# Minibinder substitutions against glycinamide ribonucleotide synthetase

Target, from Evtepia sp.: MRFGKGSACCVILASEGYPQHYETGFPITLPDPLPGNVQILVAGARKKDGETVTSGGRVLGVTAVAETLEEAITGAYAAADTVKFQNAYFRRDIGQRALEAKKGV

Starting binder, 88 residues: SNNIIVVTEKILKKAKKILKKLKKSKSKKEKKLYRFIKEAIKKIKKDPNYDDYAMEQLGEVLKELGATSPKEKLFYINLVAALLLDYN

Here is the predicted structure of the unmutated complex.
């Protein structure tokens, strides 16, 4: 993949209820294969008997790289939707506000 | 390359060393990156809804830095994301 002039977007997936009250220990399903322009950073997770489960509030980041900011945002949210754990939470409106702010300037 | 990266203590230690190096840099661009990262970490400690906004703003900062290689852009994205994810 090339992104010389490109943009990137990272979506953070959290355990629902973070930071107040949230449950952990839920199995995480990652897409396989990942799209070539997508990378996942796994943080709030641990191995349990060969299975990856959630272990924190902020669980992982999903990054997409693309030629434009709009494409990067779309790709990041699309990839975030393919990551599964029972109490997964992420904001869907943050990218839209950044795009609107950029256009409004 | 590897599309799934587990953020280990080793990776976090490297990220924090790089952050300290940015703090001491005489480059205006690297100082701007340092200030951005420091402010982003401060804001996400107070409001977890700020995470995605901070990552989107990073894209603008990298453009201003003149990051011209895909590898360099991804390096800084991973650096910042790893540092933000540390706050569980």
């Amino acid at each position: 993949m090339r992104f010389g002039k490109g943009s990137a977007c990272c979506v953070i997936l959290a355990s629902e209820g973070y930071p107040q009250h949230y449950e952990t220990g839920f199995p995480i399903t990652l897409p396989d294969p990942l799209p070539g322009n997508v990378q996942i950073l796994v943080a709030g997770a641990r191995k349990k008997d060969g299975e990856t489960v959630t272990s924190g509030g902020r669980v992982l980041g999903v990054t997409a790289v693309a030629e434009t900011l709009e494409e990067a945002i779309t790709g990041a949210y699309a990839a975030a939707d393919t990551v599964k754990f029972q109490n997964a939470y992420f904001r869907r409106d943050i990218g839209q506000r950044a795009l609107e702010a950029k256009k409004g300037v | 390359s590897n599309n799934i990266i587990v953020v280990t203590e080793k990776i976090l230690k490297k990220a924090k060393k790089i952050l300290k190096k940015l703090k001491k840099s005489k480059s205006k661009k690297e100082k701007k990156l340092y200030r951005f990262i420091k402010e982003a970490i401060k804001k996400i400690k107070k409001d977890p809804n700020y995470d995605d906004y901070a990552m989107e703003q990073l894209g603008e900062v990298l453009k201003e830095l003149g990051a011209t290689s895909p590898k360099e852009k991804l390096f800084y994205i991973n650096l910042v994301a790893a540092l933000l994810l540390d706050y569980n």

The site spans a target sheet bearing Cys10, Ile12, Leu41 and Leu60, with neighbouring loops and helices. The binder's strand pairs with target Ile40 and Val42, while its third and fourth helices cover the sheet. All structures and binding outcomes are computed, not measured, and may be mistaken.

Each candidate modifies the reference, the best binder so far.

## 1. Positions 30 and 70

Glutamate 30 to leucine with proline 70 to alanine is predicted to be tolerated, leaving the reference unchanged. Position 30 makes no steady target contact either way, and position 70 trades target Phe3 for Gly6.

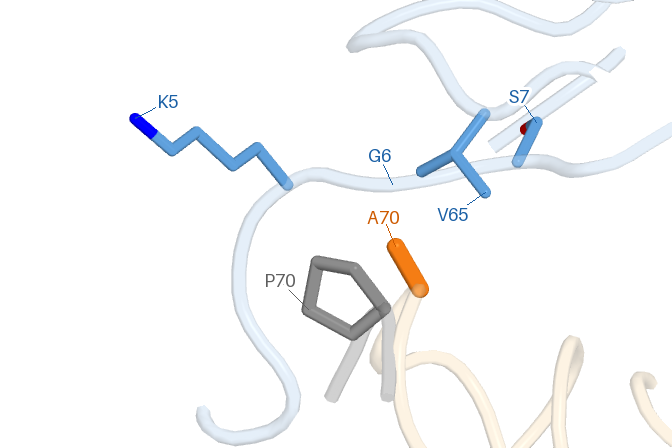
Proline 70 to alanine, overlaid on the new pose (old side chain gray, new orange), with target Gly6 and Val65 in blue. Here and below, any dashes link polar atoms that lie close in one sampled model; some don't hold up in repeat predictions, and the text doesn't count them.

## 2. Positions 74 and 85

Leucine 74 to glutamate with leucine 85 to tryptophan ranks worse. Both fourth-helix positions keep their partners, but binder Asp51 and Asp52 lose contacts with target Ile12, possibly through crowding by the larger ring.

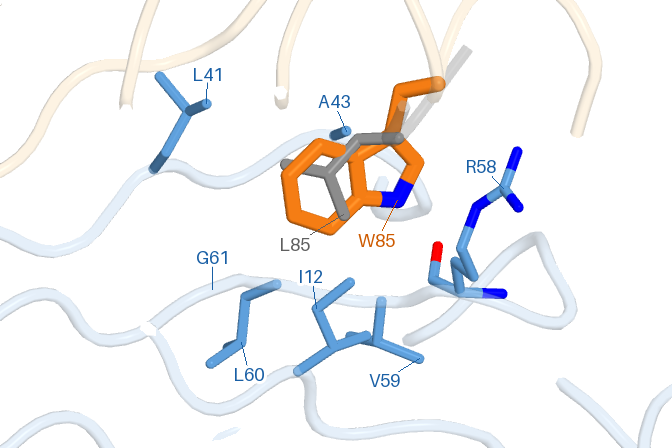
Leucine 85 to tryptophan, with target Ile12, Arg58 and Leu60.

## 3. Positions 2 and 88

Asparagine 2 to isoleucine with asparagine 88 to valine scores below the reference. Position 2 has no steady partner. At the binder's end, valine cannot reproduce asparagine's hydrogen bonds to the backbone of target Gly57 and Arg58.

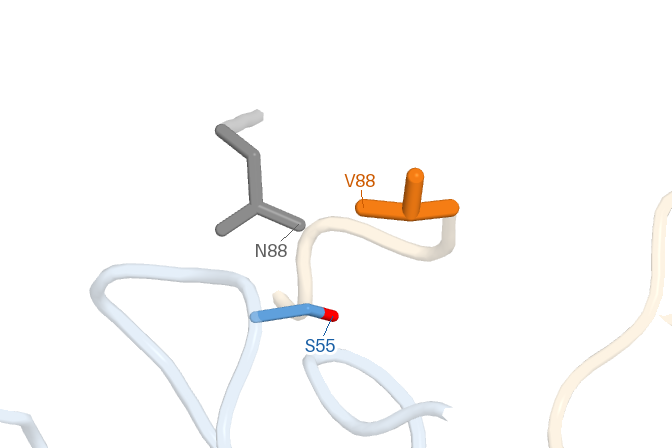
Asparagine 88 to valine, overlaid on the new pose, with target Ser55.

## 4. Positions 49 and 73

With asparagine 49 to histidine and lysine 73 to alanine, the modelled interface deteriorates. Position 49 only grazes the target in either form, while position 73 loses its hydrogen bond to the target Gly6 backbone.

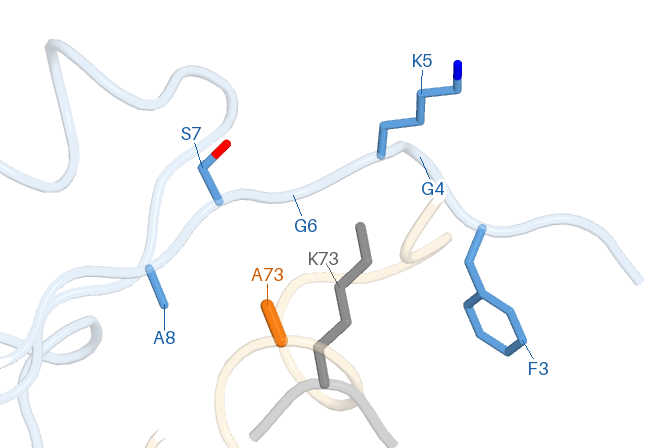
Lysine 73 to alanine, with target Gly6 and Ser7.

## 5. Positions 84, 87 and 88

Leucine 84 to phenylalanine, tyrosine 87 to glutamine and asparagine 88 to lysine together rank better and become the reference. The binder's tail gives up hydrogen bonds to target Gly57 and Arg58, and both final residues now bond through their backbones to target Tyr18. Binder Glu56 and Glu60 gain packing against target Ile73 and Leu69, respectively. No single substitution can be credited.

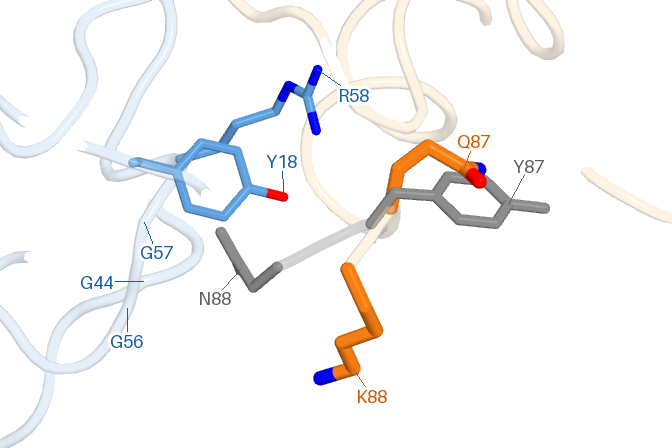
Tyrosine 87 to glutamine and asparagine 88 to lysine, with target Tyr18 and Arg58.

## 6. Positions 52 and 84

Predicted affinity is much lower with aspartate 52 to lysine and phenylalanine 84 to leucine. Lysine reaches target Ile94 but loses aspartate's hydrogen bonds to the backbone of target Ile12 and Arg91, suggesting that a short polar group fits better. Position 84 remains marginal.

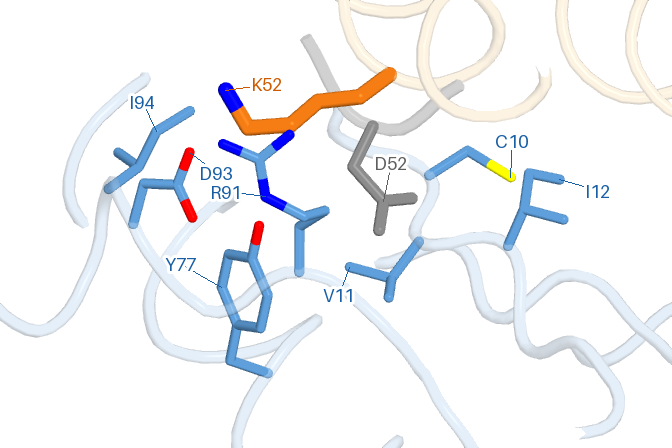
Aspartate 52 to lysine, with target Ile12, Arg91 and Ile94.

## 7. Positions 5 and 45

Isoleucine 5 to valine with lysine 45 to arginine ranks far worse. Strand pairing survives, but the shorter valine no longer rests against target Gln39 and Leu41, a possible cost. Position 45 stays out of steady contact.

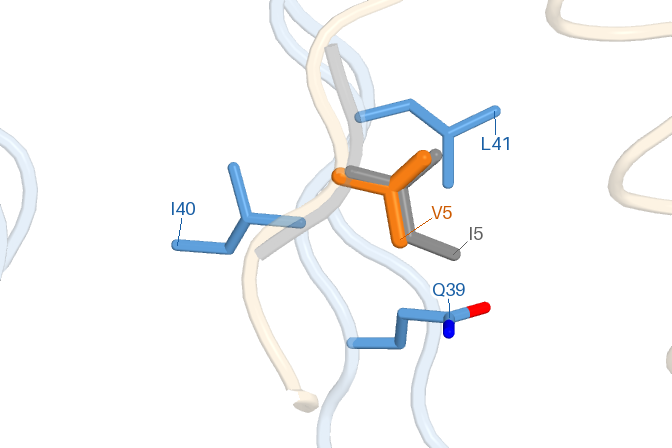
Isoleucine 5 to valine, with target Gln39, Ile40 and Leu41.

## 8. Positions 63 and 70

The modelled interface improves with lysine 63 to isoleucine and proline 70 to alanine, and both carry forward. Isoleucine meets target Leu69, where lysine had no steady partner. Alanine, which has the backbone NH that proline lacks, hydrogen-bonds to target Gly4. Since it brings no evident gain in candidate 1, the new hydrophobic contact may matter more, though neither substitution is isolated.

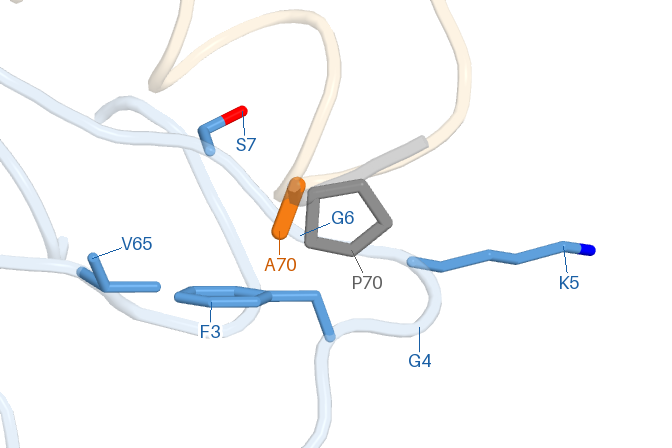
Proline 70 to alanine, with target Phe3, Gly4 and Gly6.

## 9. Positions 56 and 85

Glutamate 56 to proline with leucine 85 to glutamine is predicted to be severely damaging. Proline loses hydrogen bonds to target Tyr77 and Gly95 and may distort the binder's third helix. Polar glutamine keeps target Ala43 but abandons Ile12, Arg58 and Leu60.

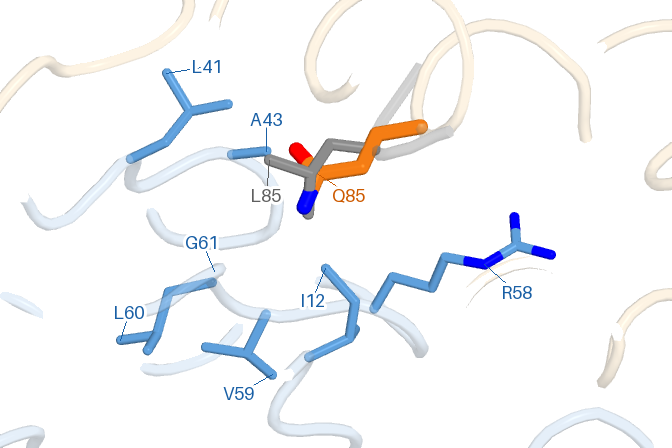
Leucine 85 to glutamine, with target Ile12, Ala43 and Leu60.

## 10. Positions 55, 68 and 82

Methionine 55 to isoleucine, threonine 68 to serine and alanine 82 to tyrosine score below the reference. Isoleucine adds target Ile12, tyrosine settles against target Leu41, and serine stays peripheral. Binder Asn49 loses packing with target Tyr89, but the contacts offer no clear explanation.

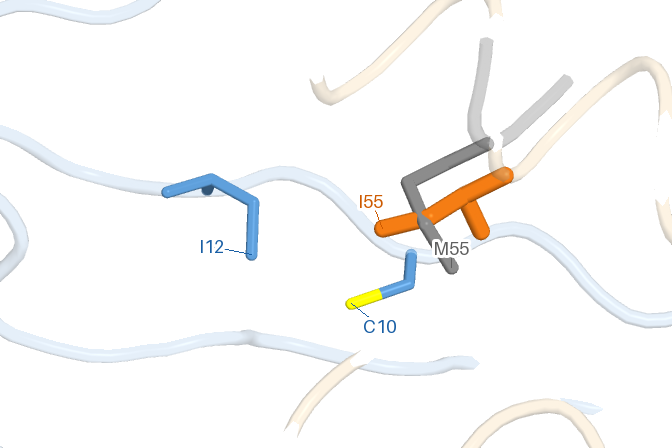
Methionine 55 to isoleucine, with target Cys10 and Ile12.

## 11. Positions 56 and 57

With glutamate 56 to valine and glutamine 57 to tryptophan, the modelled interface deteriorates sharply. Both new side chains touch target Ala98, but this nonpolar packing apparently cannot replace glutamate's hydrogen bonds to target Tyr77 and Gly95.

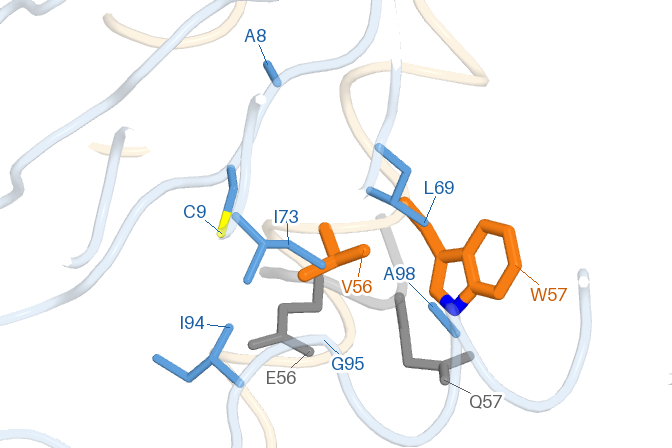
Glutamate 56 to valine and glutamine 57 to tryptophan, with target Gly95 and Ala98.

## 12. Positions 3 and 71

Asparagine 3 to phenylalanine with lysine 71 to glutamine scores far below the reference. Position 71 keeps target Phe3. Position 3 still pairs with target Ile40 but loses its side-chain hydrogen bond to the target Val38 backbone, which may secure the strand's start.

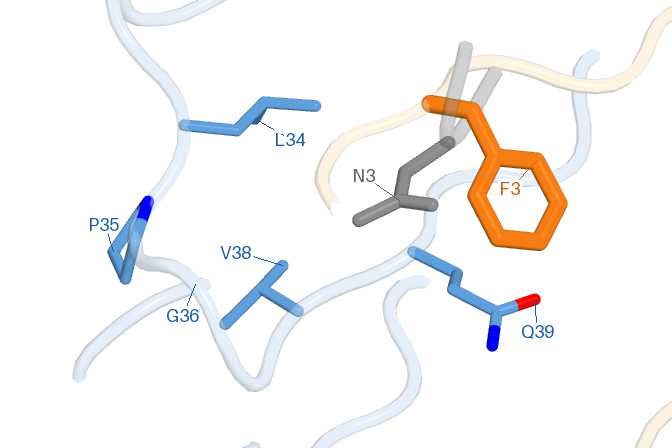
Asparagine 3 to phenylalanine, with target Val38 and Gln39.

## 13. Positions 44 and 51

Isoleucine 44 to phenylalanine with aspartate 51 to asparagine gives much lower predicted affinity. Phenylalanine adds contact with target Ile12, but neutral asparagine forfeits the salt bridge to target Arg58, plausibly the larger effect.

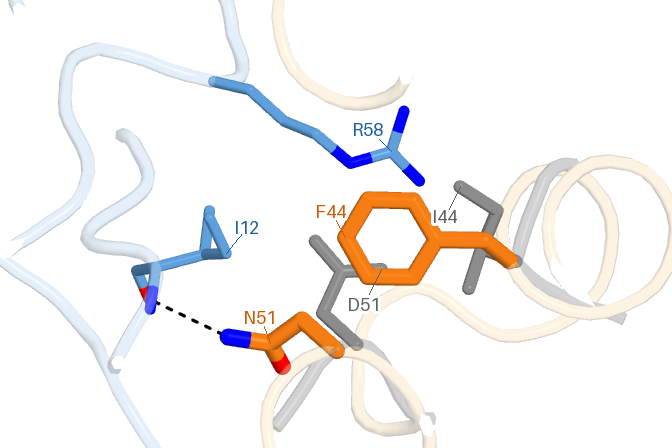
Isoleucine 44 to phenylalanine and aspartate 51 to asparagine, with target Ile12 and Arg58.

## 14. Positions 52 and 73

Aspartate 52 to serine with lysine 73 to alanine is predicted to be advantageous and becomes the reference. Serine keeps the hydrogen bond to the target Arg91 backbone, though not to Ile12. Alanine loses lysine's hydrogen bonds, but binder Thr68 now pairs with target Gly6, and binder Ile77 gains target Cys9. Smaller side chains may let the helices settle differently. Alanine 73 also appears in the lower-ranked candidate 4, so its value may depend on context.

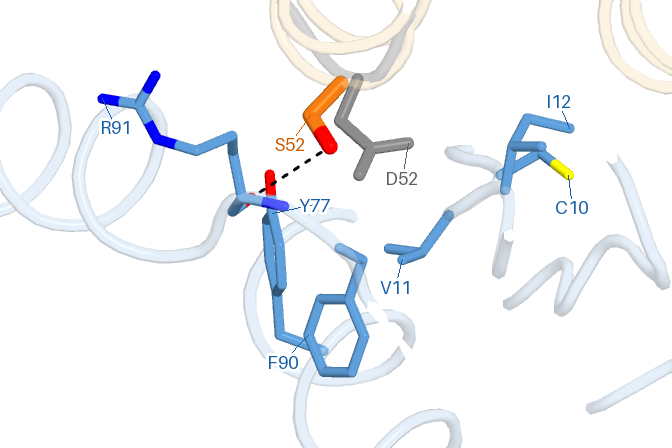
Aspartate 52 to serine, with target Ile12 and Arg91.

## 15. Positions 51 and 85

Aspartate 51 to asparagine with leucine 85 to isoleucine ranks far worse. Isoleucine retains all of leucine's partners except target Leu41. The salt bridge to target Arg58 disappears again, strengthening the inference that this charge matters.

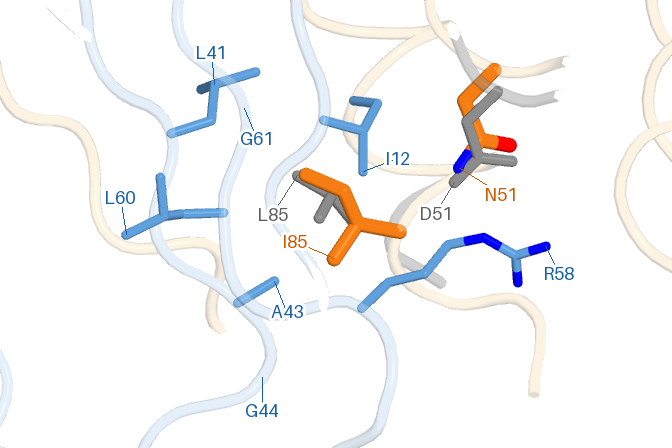
Aspartate 51 to asparagine and leucine 85 to isoleucine, with target Leu41 and Arg58.

## 16. Positions 56 and 68

Predicted affinity falls steeply with glutamate 56 to phenylalanine and threonine 68 to lysine. The ring finds hydrophobic partners, including target Leu69 and Ile94, but cannot supply glutamate's hydrogen bonds. Loop position 68 also loses its backbone bond to target Gly6, so either loss may contribute.

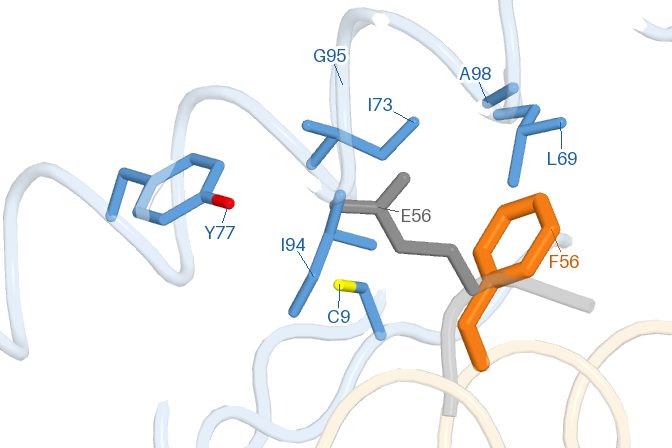
Glutamate 56 to phenylalanine, with target Leu69, Tyr77 and Ile94.

## 17. Positions 48, 60 and 85

Proline 48 to glycine, glutamate 60 to glutamine and leucine 85 to alanine are together predicted to be highly damaging. Position 48 releases target Tyr18 and Pro19, position 60 releases target Leu69, and alanine hardly reaches leucine's former patch. The binder shifts, perhaps because three supports weaken at once.

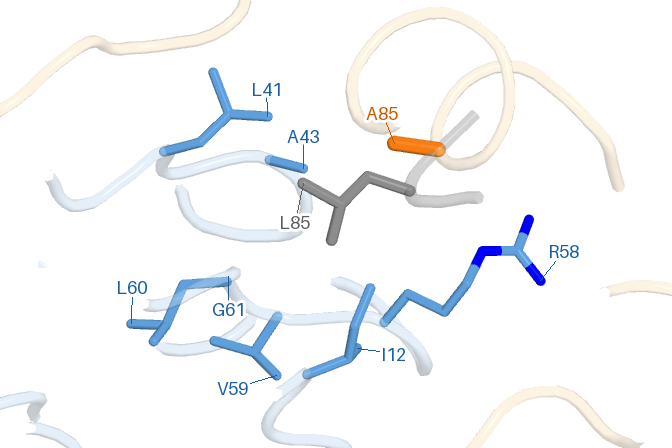
Leucine 85 to alanine, with target Ile12, Ala43 and Arg58.

## 18. Positions 49, 70 and 74

Asparagine 49 to aspartate, alanine 70 to aspartate and leucine 74 to tyrosine rank worse. Position 70 gains target Gly6 and Val65, and tyrosine gains target Thr63. Two losses may outweigh these: position 49's packing against target Arg91, and binder Asn78's hydrogen bond to target Gln39.

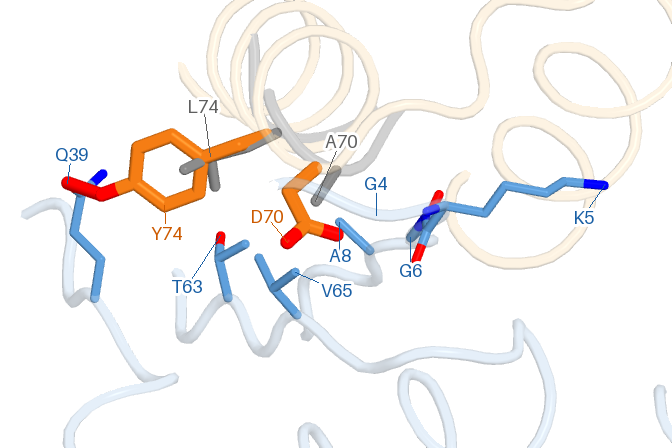
Alanine 70 to aspartate and leucine 74 to tyrosine, with target Gly6, Gln39 and Thr63.

## What the predictions favor

Candidate 14 is the overall best, combining the substitutions of candidates 5, 8 and 14. It ranks far better than the start, with a confidently predicted interface.

Final binder: SNNIIVVTEKILKKAKKILKKLKKSKSKKEKKLYRFIKEAIKKIKKDPNYDSYAMEQLGEVLIELGATSAKEALFYINLVAALFLDQK

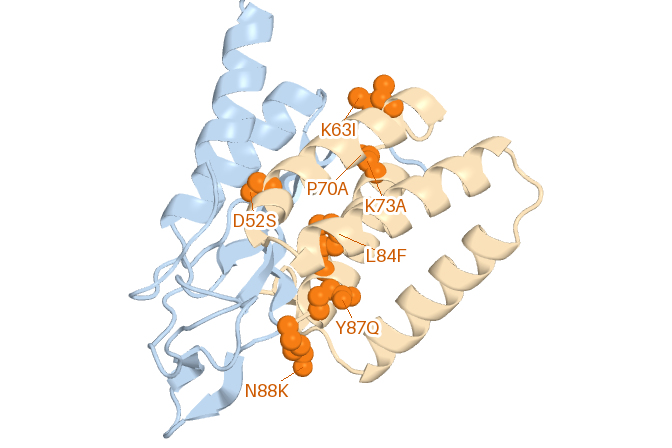
The final complex, target pale blue and binder pale orange, with side chains that differ from the start as orange spheres.

Because substitutions come in groups, individual preferences are inferences. The predictions favor aspartate 51 opposite target Arg58, glutamate 56 bonding to target Tyr77 and Gly95, and leucine 85 filling the patch around target Ile12, Leu41 and Leu60. Along the paired strand, they favor asparagine 3 and isoleucine 5.

Around these anchors, they favor a short polar residue at 52, a hydrophobic one at 63 beside target Leu69, and proline 48 and the tail's backbone against target Tyr18. In this setting, alanines at 70 and 73 suit the target's N-terminal segment.

They disfavor neutralizing position 51, lysine at 52, nonpolar replacements at 3 or 56, and larger, smaller, polar or beta-branched replacements at 85. Added packing repeatedly fails to rescue candidates that lose the polar anchors at 51 or 56.